Biochemist: How does a small helical binder cover a site where exposed hydrophobic side chains lie among charged loops? The target is ribosomal silencing factor RsfS from Bacillota.

Its sequence is: MLLSPQAMVNIAVLAAEEKKSWDVTVLDIRKITVIADYFIICSGRSKTQVQAIAENILEKMEREGVTAQRREGFREGEWVLLDFGDVVVHIFQDAVRQFYNLERLWGDAPVVGVPVNI

The starting minibinder is: SFEEEIIKREKKLSEEDAEIVRVHLFIVRALKEAGKIEPLEEMKQMLIDYLEKAEKIDEEERNQ

The two are predicted to dock like this:
Amino acid sequence: MLLSPQAMVNIAVLAAEEKKSWDVTVLDIRKITVIADYFIICSGRSKTQVQAIAENILEKMEREGVTAQRREGFREGEWVLLDFGDVVVHIFQDAVRQFYNLERLWGDAPVVGVPVNI
Amino acid sequence: SFEEEIIKREKKLSEEDAEIVRVHLFIVRALKEAGKIEPLEEMKQMLIDYLEKAEKIDEEERNQ
Repeated sequence: MLLSPQAMVNIAVLAAEEKKSWDVTVLDIRKITVIADYFIICSGRSKTQVQAIAENILEKMEREGVTAQRREGFREGEWVLLDFGDVVVHIFQDAVRQFYNLERLWGDAPVVGVPVNI
Repeated sequence: SFEEEIIKREKKLSEEDAEIVRVHLFIVRALKEAGKIEPLEEMKQMLIDYLEKAEKIDEEERNQ
């Protein structure tokens, strides 16, 4: 019943792209930390779009039997964190993404091409 | 500890602000587990800055 982390990444990225997210970046953090296998970082133009991206990811994952363990920041819609365990999704309004620059903090993580080979 | 202090302070905030504090804490924990000293201290400072701003707004509302 459990999806592989790679399958979860592919589902989440497709769901984000369906809602016109841009600069969707997947970081492989498996060799850096045990808290997750992948971070997905993506952008929305507005609070409404960020919330729509998050909702679509949650819906697509639920259809595959995967429920988020944690969901934070949804009401503000500036930085939403969806924690699926092995995959953690970060959805930002663009200005907020540039401010926090998570990609730089994890600059030693390989960037993964999507779709990830299953 | 840093995390215990932040948890005490976020409980005094609105739920919307508390959620954002918890997002910062998630990253702090991840950086600490990864042993990333400089990024960890940088993220801690960003968290403190956010928390102080939120607390100041709450204090101003109480004094009106």

Structural biologist: It has to bury greasy surface while leaving charges paired or in water. The structures and binding outcomes here are computational estimates, with no measurement behind them. Mutated positions are always the binder's, and the partners they touch are the target's.

Biochemist: In helix 2, E19 hydrogen-bonds to the target's G73 backbone but sits near acidic E72. What does E19N do?

Structural biologist: The predicted effect is negative. The shorter asparagine hardly reaches either residue, so losing the hydrogen bond probably outweighs any relief from repulsion.

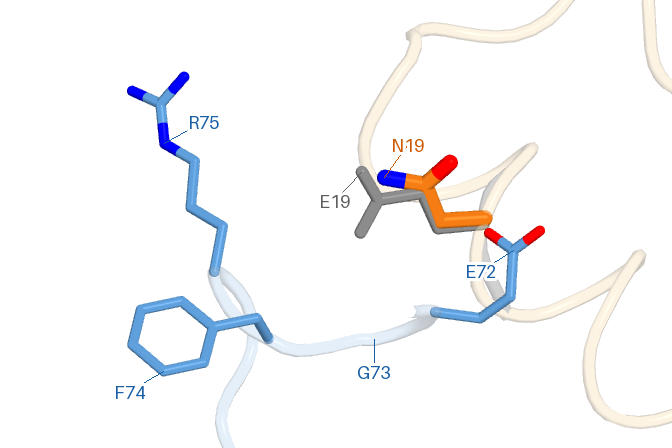
E19N beside target E72, G73 and R75, with the old side chain gray, the new one orange and target residues blue. The close-ups each come from a single predicted structure, whose polar contacts are dashed; the text follows the consensus of the predictions, so the two can differ.

Biochemist: M46, in helix 3, rests against F99 and Y100. What about M46W?

Structural biologist: It is predicted to diminish binding. Tryptophan only grazes Y100, and binder E42 loses its salt bridge to R104, suggesting that the large ring fits poorly.

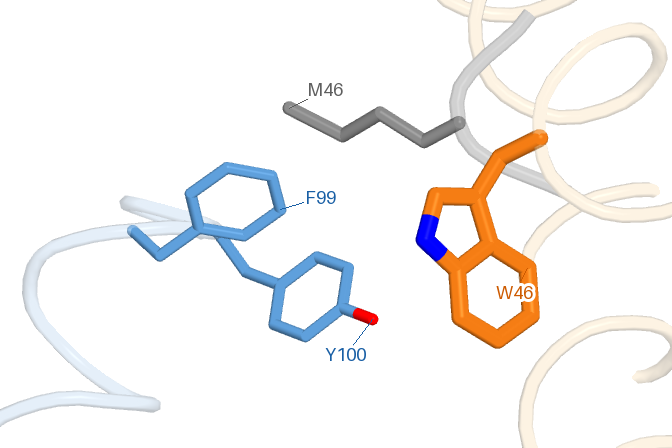
M46W beside target F99 and Y100.

Biochemist: A34 touches I32 and W106, while K36, in the following loop, touches W106 and pairs with D108. How do A34M and K36N fare together?

Structural biologist: Their predicted effect is negative. Methionine keeps alanine's partners, but asparagine makes no lasting contact. The lost lysine interactions may be responsible, though neither mutation is tested alone.

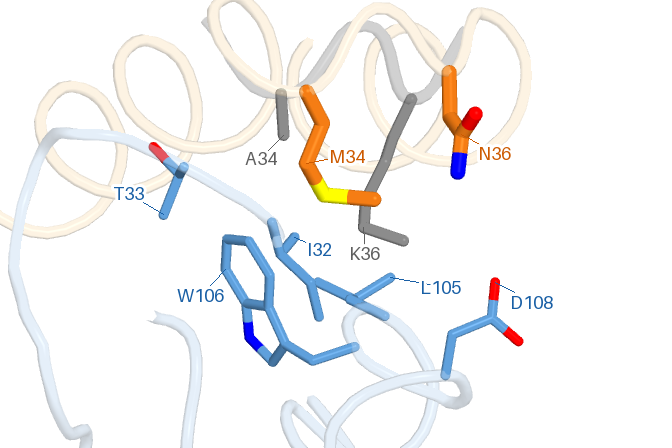
A34M and K36N near target I32, W106 and D108.

Biochemist: A30 lies against I35 and W106. What happens with A30K?

Structural biologist: Predicted binding falls sharply, and the complex cannot be modelled reliably. A long, charged side chain probably has no room in this hydrophobic spot.

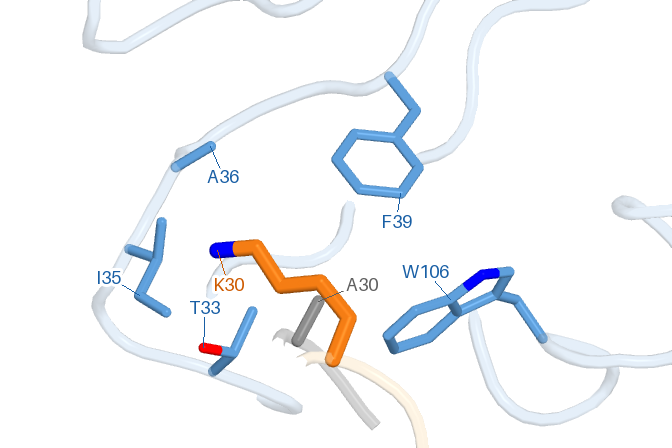
A30K near target I35, F39 and W106.

Biochemist: And H24Y, where histidine touches and hydrogen-bonds to Y100?

Structural biologist: The predicted effect is strongly negative. Tyrosine retains both interactions, so the contacts leave this drop unexplained.

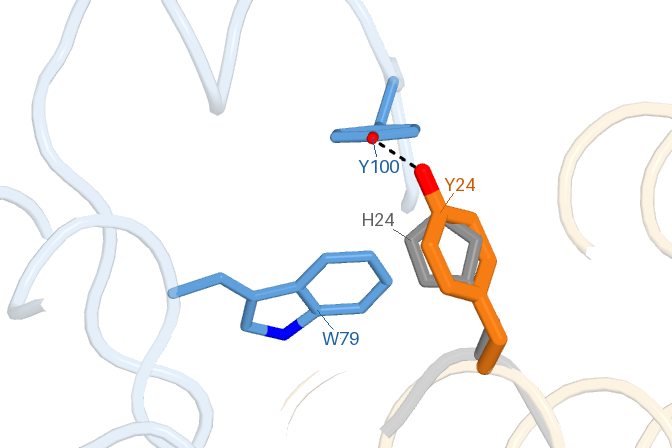
H24Y beside target W79 and Y100.

Biochemist: F26 nestles among target I35, F39, L81 and V88, while P39 in helix 3 just brushes L105. What of F26A with P39Y?

Structural biologist: This design is predicted to diminish binding greatly. No dependable arrangement emerges. Removing the ring from that hydrophobic cluster is a plausible cause, but P39Y may contribute.

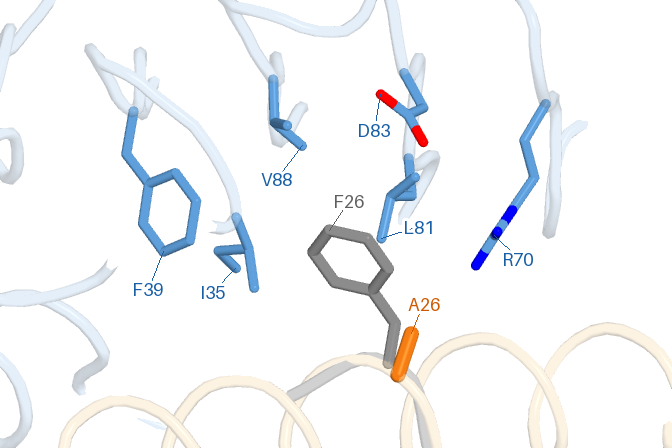
F26A, overlaid on the parent's pose, among target I35, F39, L81 and V88.

Biochemist: V23 contacts E72, W79 and L81, beside the F26 cluster. Suppose V23K comes with F26M?

Structural biologist: The predicted effect is strongly negative, and the binder's placement is uncertain. Burying a charge and giving up the aromatic ring could both be costly.

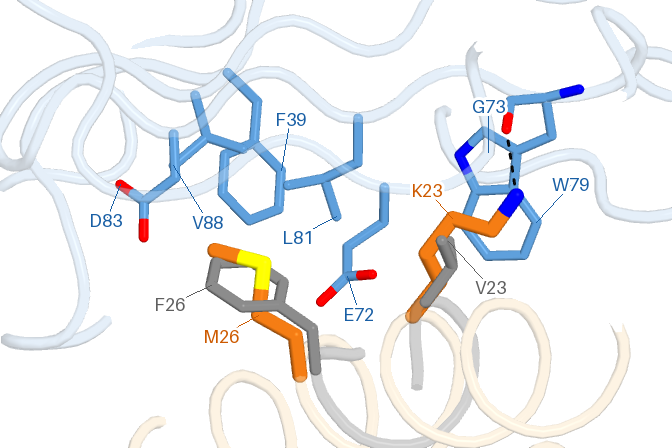
V23K and F26M near target E72, W79, L81 and V88.

Biochemist: I27, midway along helix 2, touches W79 and L102. What does I27N do?

Structural biologist: It is predicted to boost binding, and this design becomes the parent sequence. Asparagine keeps only W79, while binder E19, H24 and E42 gain contacts with E72, W79 and L105, respectively. The binder may settle differently, although that H24 contact also appears in poorer designs.

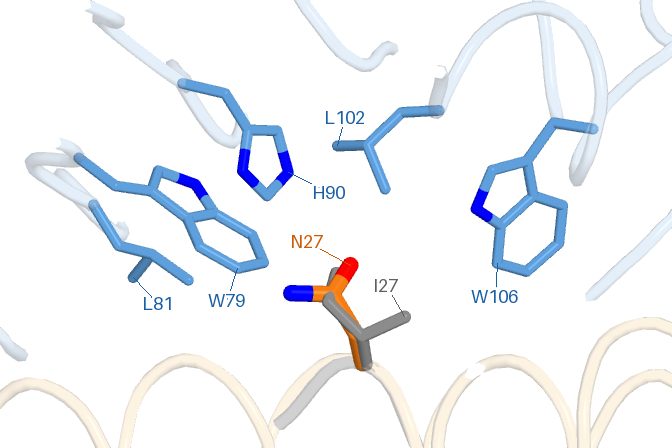
I27N near target W79, H90 and L102.

Biochemist: E15 only skims R75. How does E15Y compare?

Structural biologist: Predicted binding is essentially unchanged, so E15 stays. Tyrosine lies against R75, but this peripheral contact seems to add little.

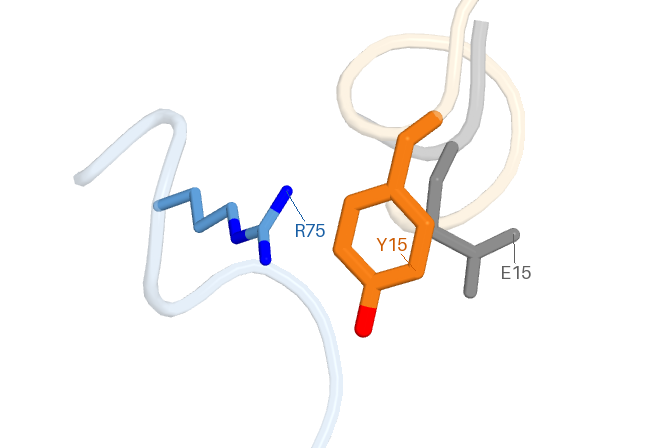
E15Y beside target R75.

Biochemist: D17 has no stable partner, and M46 still meets F99 and Y100. What about D17H with M46H?

Structural biologist: The predicted effect is positive, and both enter the parent sequence. H17 grazes E76, H46 keeps both aromatic partners, and binder E19 gains a hydrogen bond to the R75 backbone. Removing an acid near E76 or placing a compact ring at 46 could help, but their contributions cannot be separated.

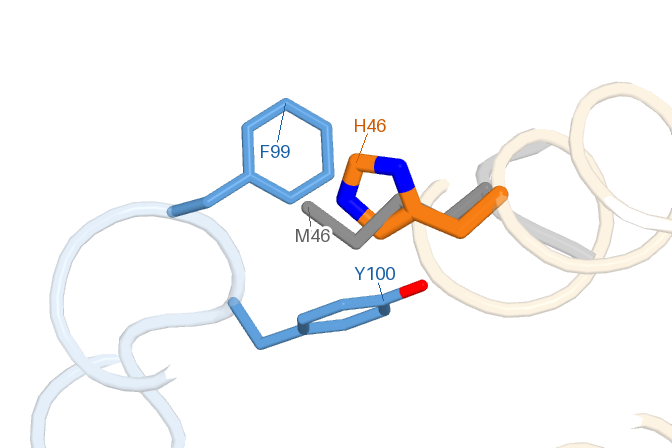
M46H beside target F99 and Y100.

Biochemist: H24 now touches W79 as well as bonding to Y100. And H24L?

Structural biologist: The predicted effect is neutral, and histidine remains. Leucine touches both rings without the hydrogen bond. Given the tyrosine result, size may matter more here than that bond.

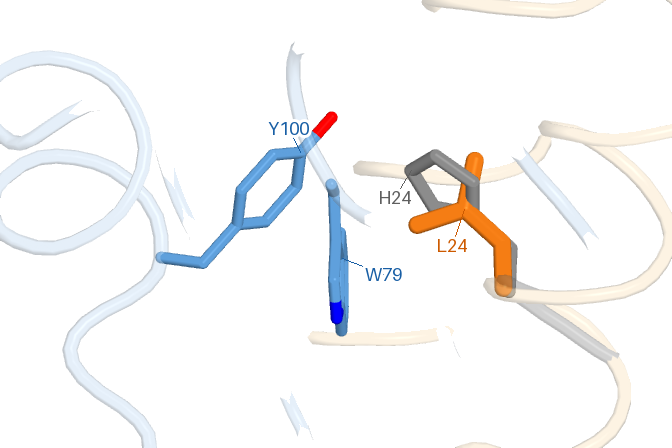
H24L beside target W79 and Y100.

Biochemist: V23 sits against E72, W79 and L81, and Y50 in helix 3 hydrogen-bonds to E76. What follows from V23F plus Y50K?

Structural biologist: A large loss of predicted binding. Phenylalanine adds a G73 contact, but lysine loses the E76 bond, and binder E16 stops resting against R75 and E76. Crowding at 23, the missing tyrosine, or both may disturb the fit along this target loop.

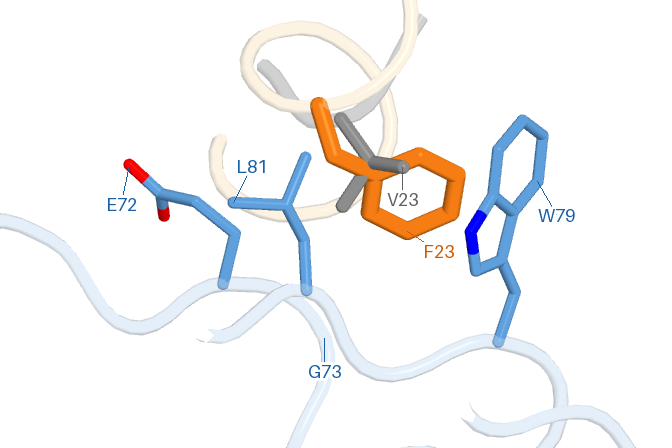
V23F among target E72, G73, W79 and L81.

Biochemist: And V23M alone, at that same spot?

Structural biologist: It is predicted to diminish binding. Methionine additionally reaches V80, but binder E19 loses hydrogen bonds to the F74 and R75 backbone. Extra bulk probably holds the helix away from the loop.

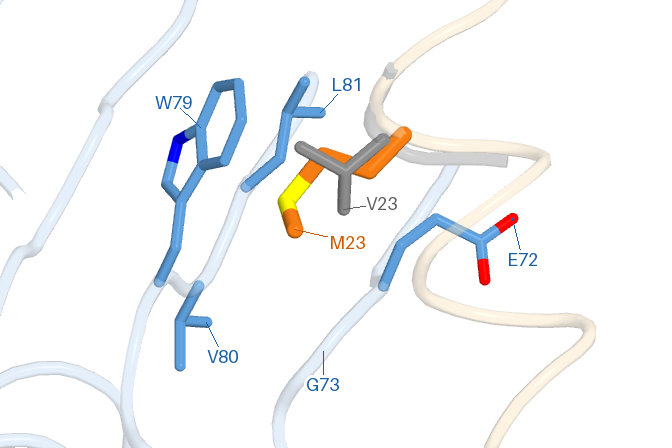
V23M among target E72, W79, V80 and L81.

Biochemist: R22 forms a salt bridge with E72. What does R22H change?

Structural biologist: Predicted binding holds steady, and the parent sequence keeps arginine. Histidine hydrogen-bonds to E72, apparently an adequate substitute.

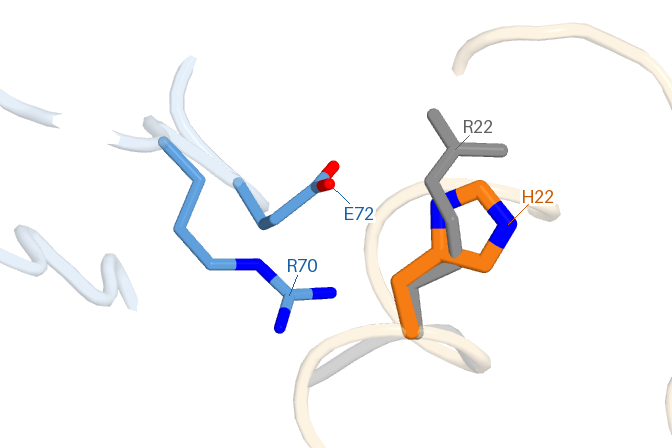
R22H near target R70 and E72.

Biochemist: I20 leans on G73 and E76. How does I20K fare?

Structural biologist: It makes little predicted difference and is not kept. Lysine forms salt bridges with E76 and E78 and touches W79, perhaps just repaying the cost of stripping water from those charges.

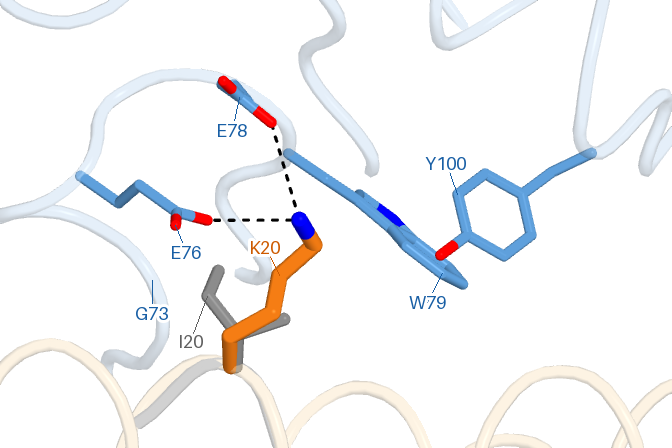
I20K near target E76, E78 and W79.

Biochemist: L31 rests on W106. What about L31W?

Structural biologist: The predicted effect is strongly negative. Tryptophan adds I32 and L105 as partners, but binder E33 loses its hydrogen bonds to T33 and the V34 backbone. The bulky ring may displace this end of the helix.

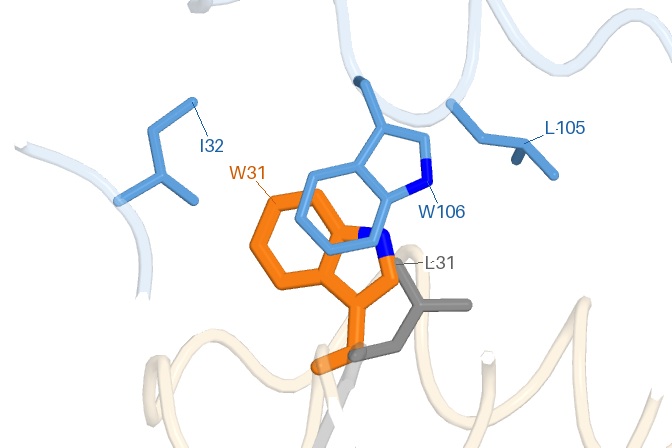
L31W near target I32, L105 and W106.

Biochemist: F26 currently contacts I35, L81 and V88. And F26W?

Structural biologist: Binding is predicted to stay about level, so phenylalanine remains. Tryptophan keeps those partners and also reaches F39 and R70, suggesting that this patch accepts a larger ring without rewarding it.

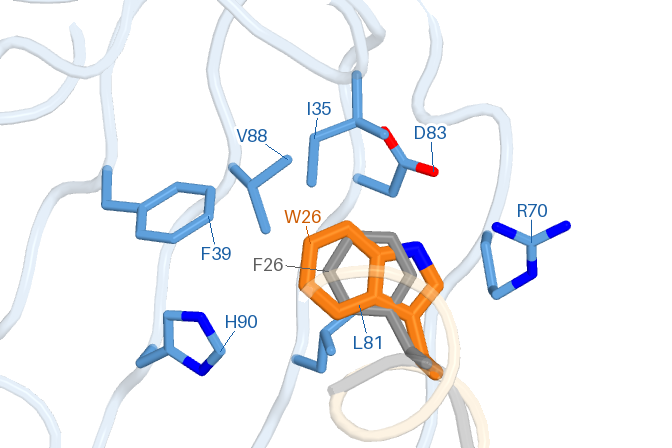
F26W among target I35, F39, R70, L81 and V88.

Biochemist: Back at I20, against G73 and E76, what does I20R do?

Structural biologist: It is predicted to boost binding and joins the parent sequence. Like lysine, arginine pairs with E76 and E78 and touches W79, but it also hydrogen-bonds to Y100. Its broad guanidinium group can engage more partners at once, which may explain the difference.

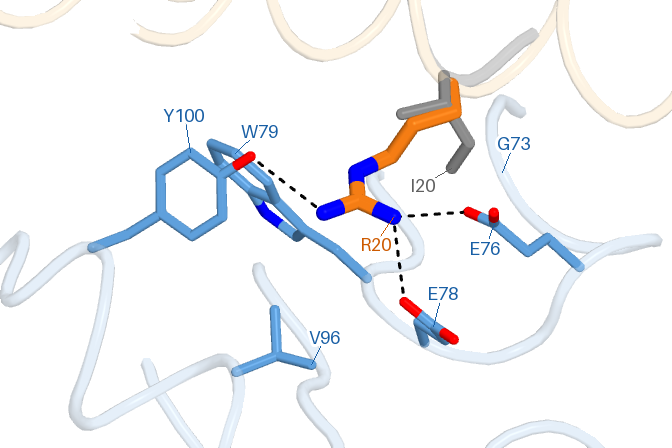
I20R near target E76, E78, W79 and Y100.

Biochemist: Which design comes out best overall?

Structural biologist: The one carrying D17H, I20R, I27N and M46H. It is predicted to bind far better than the start, with a confidently modelled interface.

Its sequence is: SFEEEIIKREKKLSEEHAERVRVHLFNVRALKEAGKIEPLEEMKQHLIDYLEKAEKIDEEERNQ

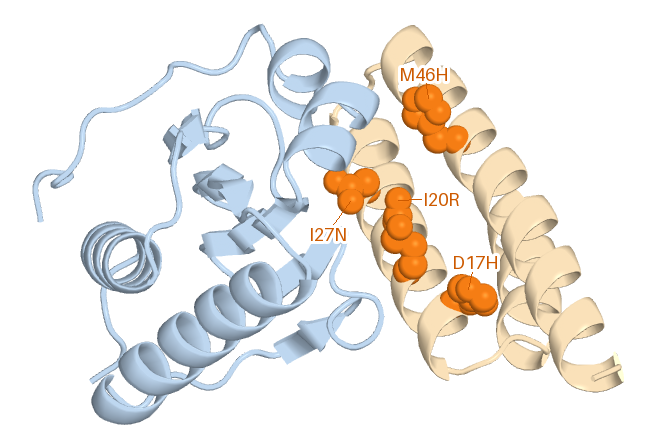
The final complex, with the target pale blue, the binder pale orange and side chains that differ from the start as orange spheres.

Biochemist: So what does this target want from a binder?

Structural biologist: The predictions favor a helix with closely sized side chains: an aromatic ring at 26 for the patch around I35, L81 and V88, compact valine at 23, and alanine at 30 and leucine at 31 against W106. Beside W79, they prefer asparagine to isoleucine at 27. Moderate size suits the positions facing Y100, with histidine or leucine at 24 and histidine or methionine at 46.

Around that core, they favor arginine at 20 for E76, E78 and Y100, glutamate at 19 for the loop backbone, and a hydrogen-bond donor at 22 for E72. The polar links from binder E33, K36, E42 and Y50 look worth preserving, though none is tested alone. They argue against lysine at 30 and against extra bulk at 23, 24, 31 or 46, even where a larger side chain touches more of the target.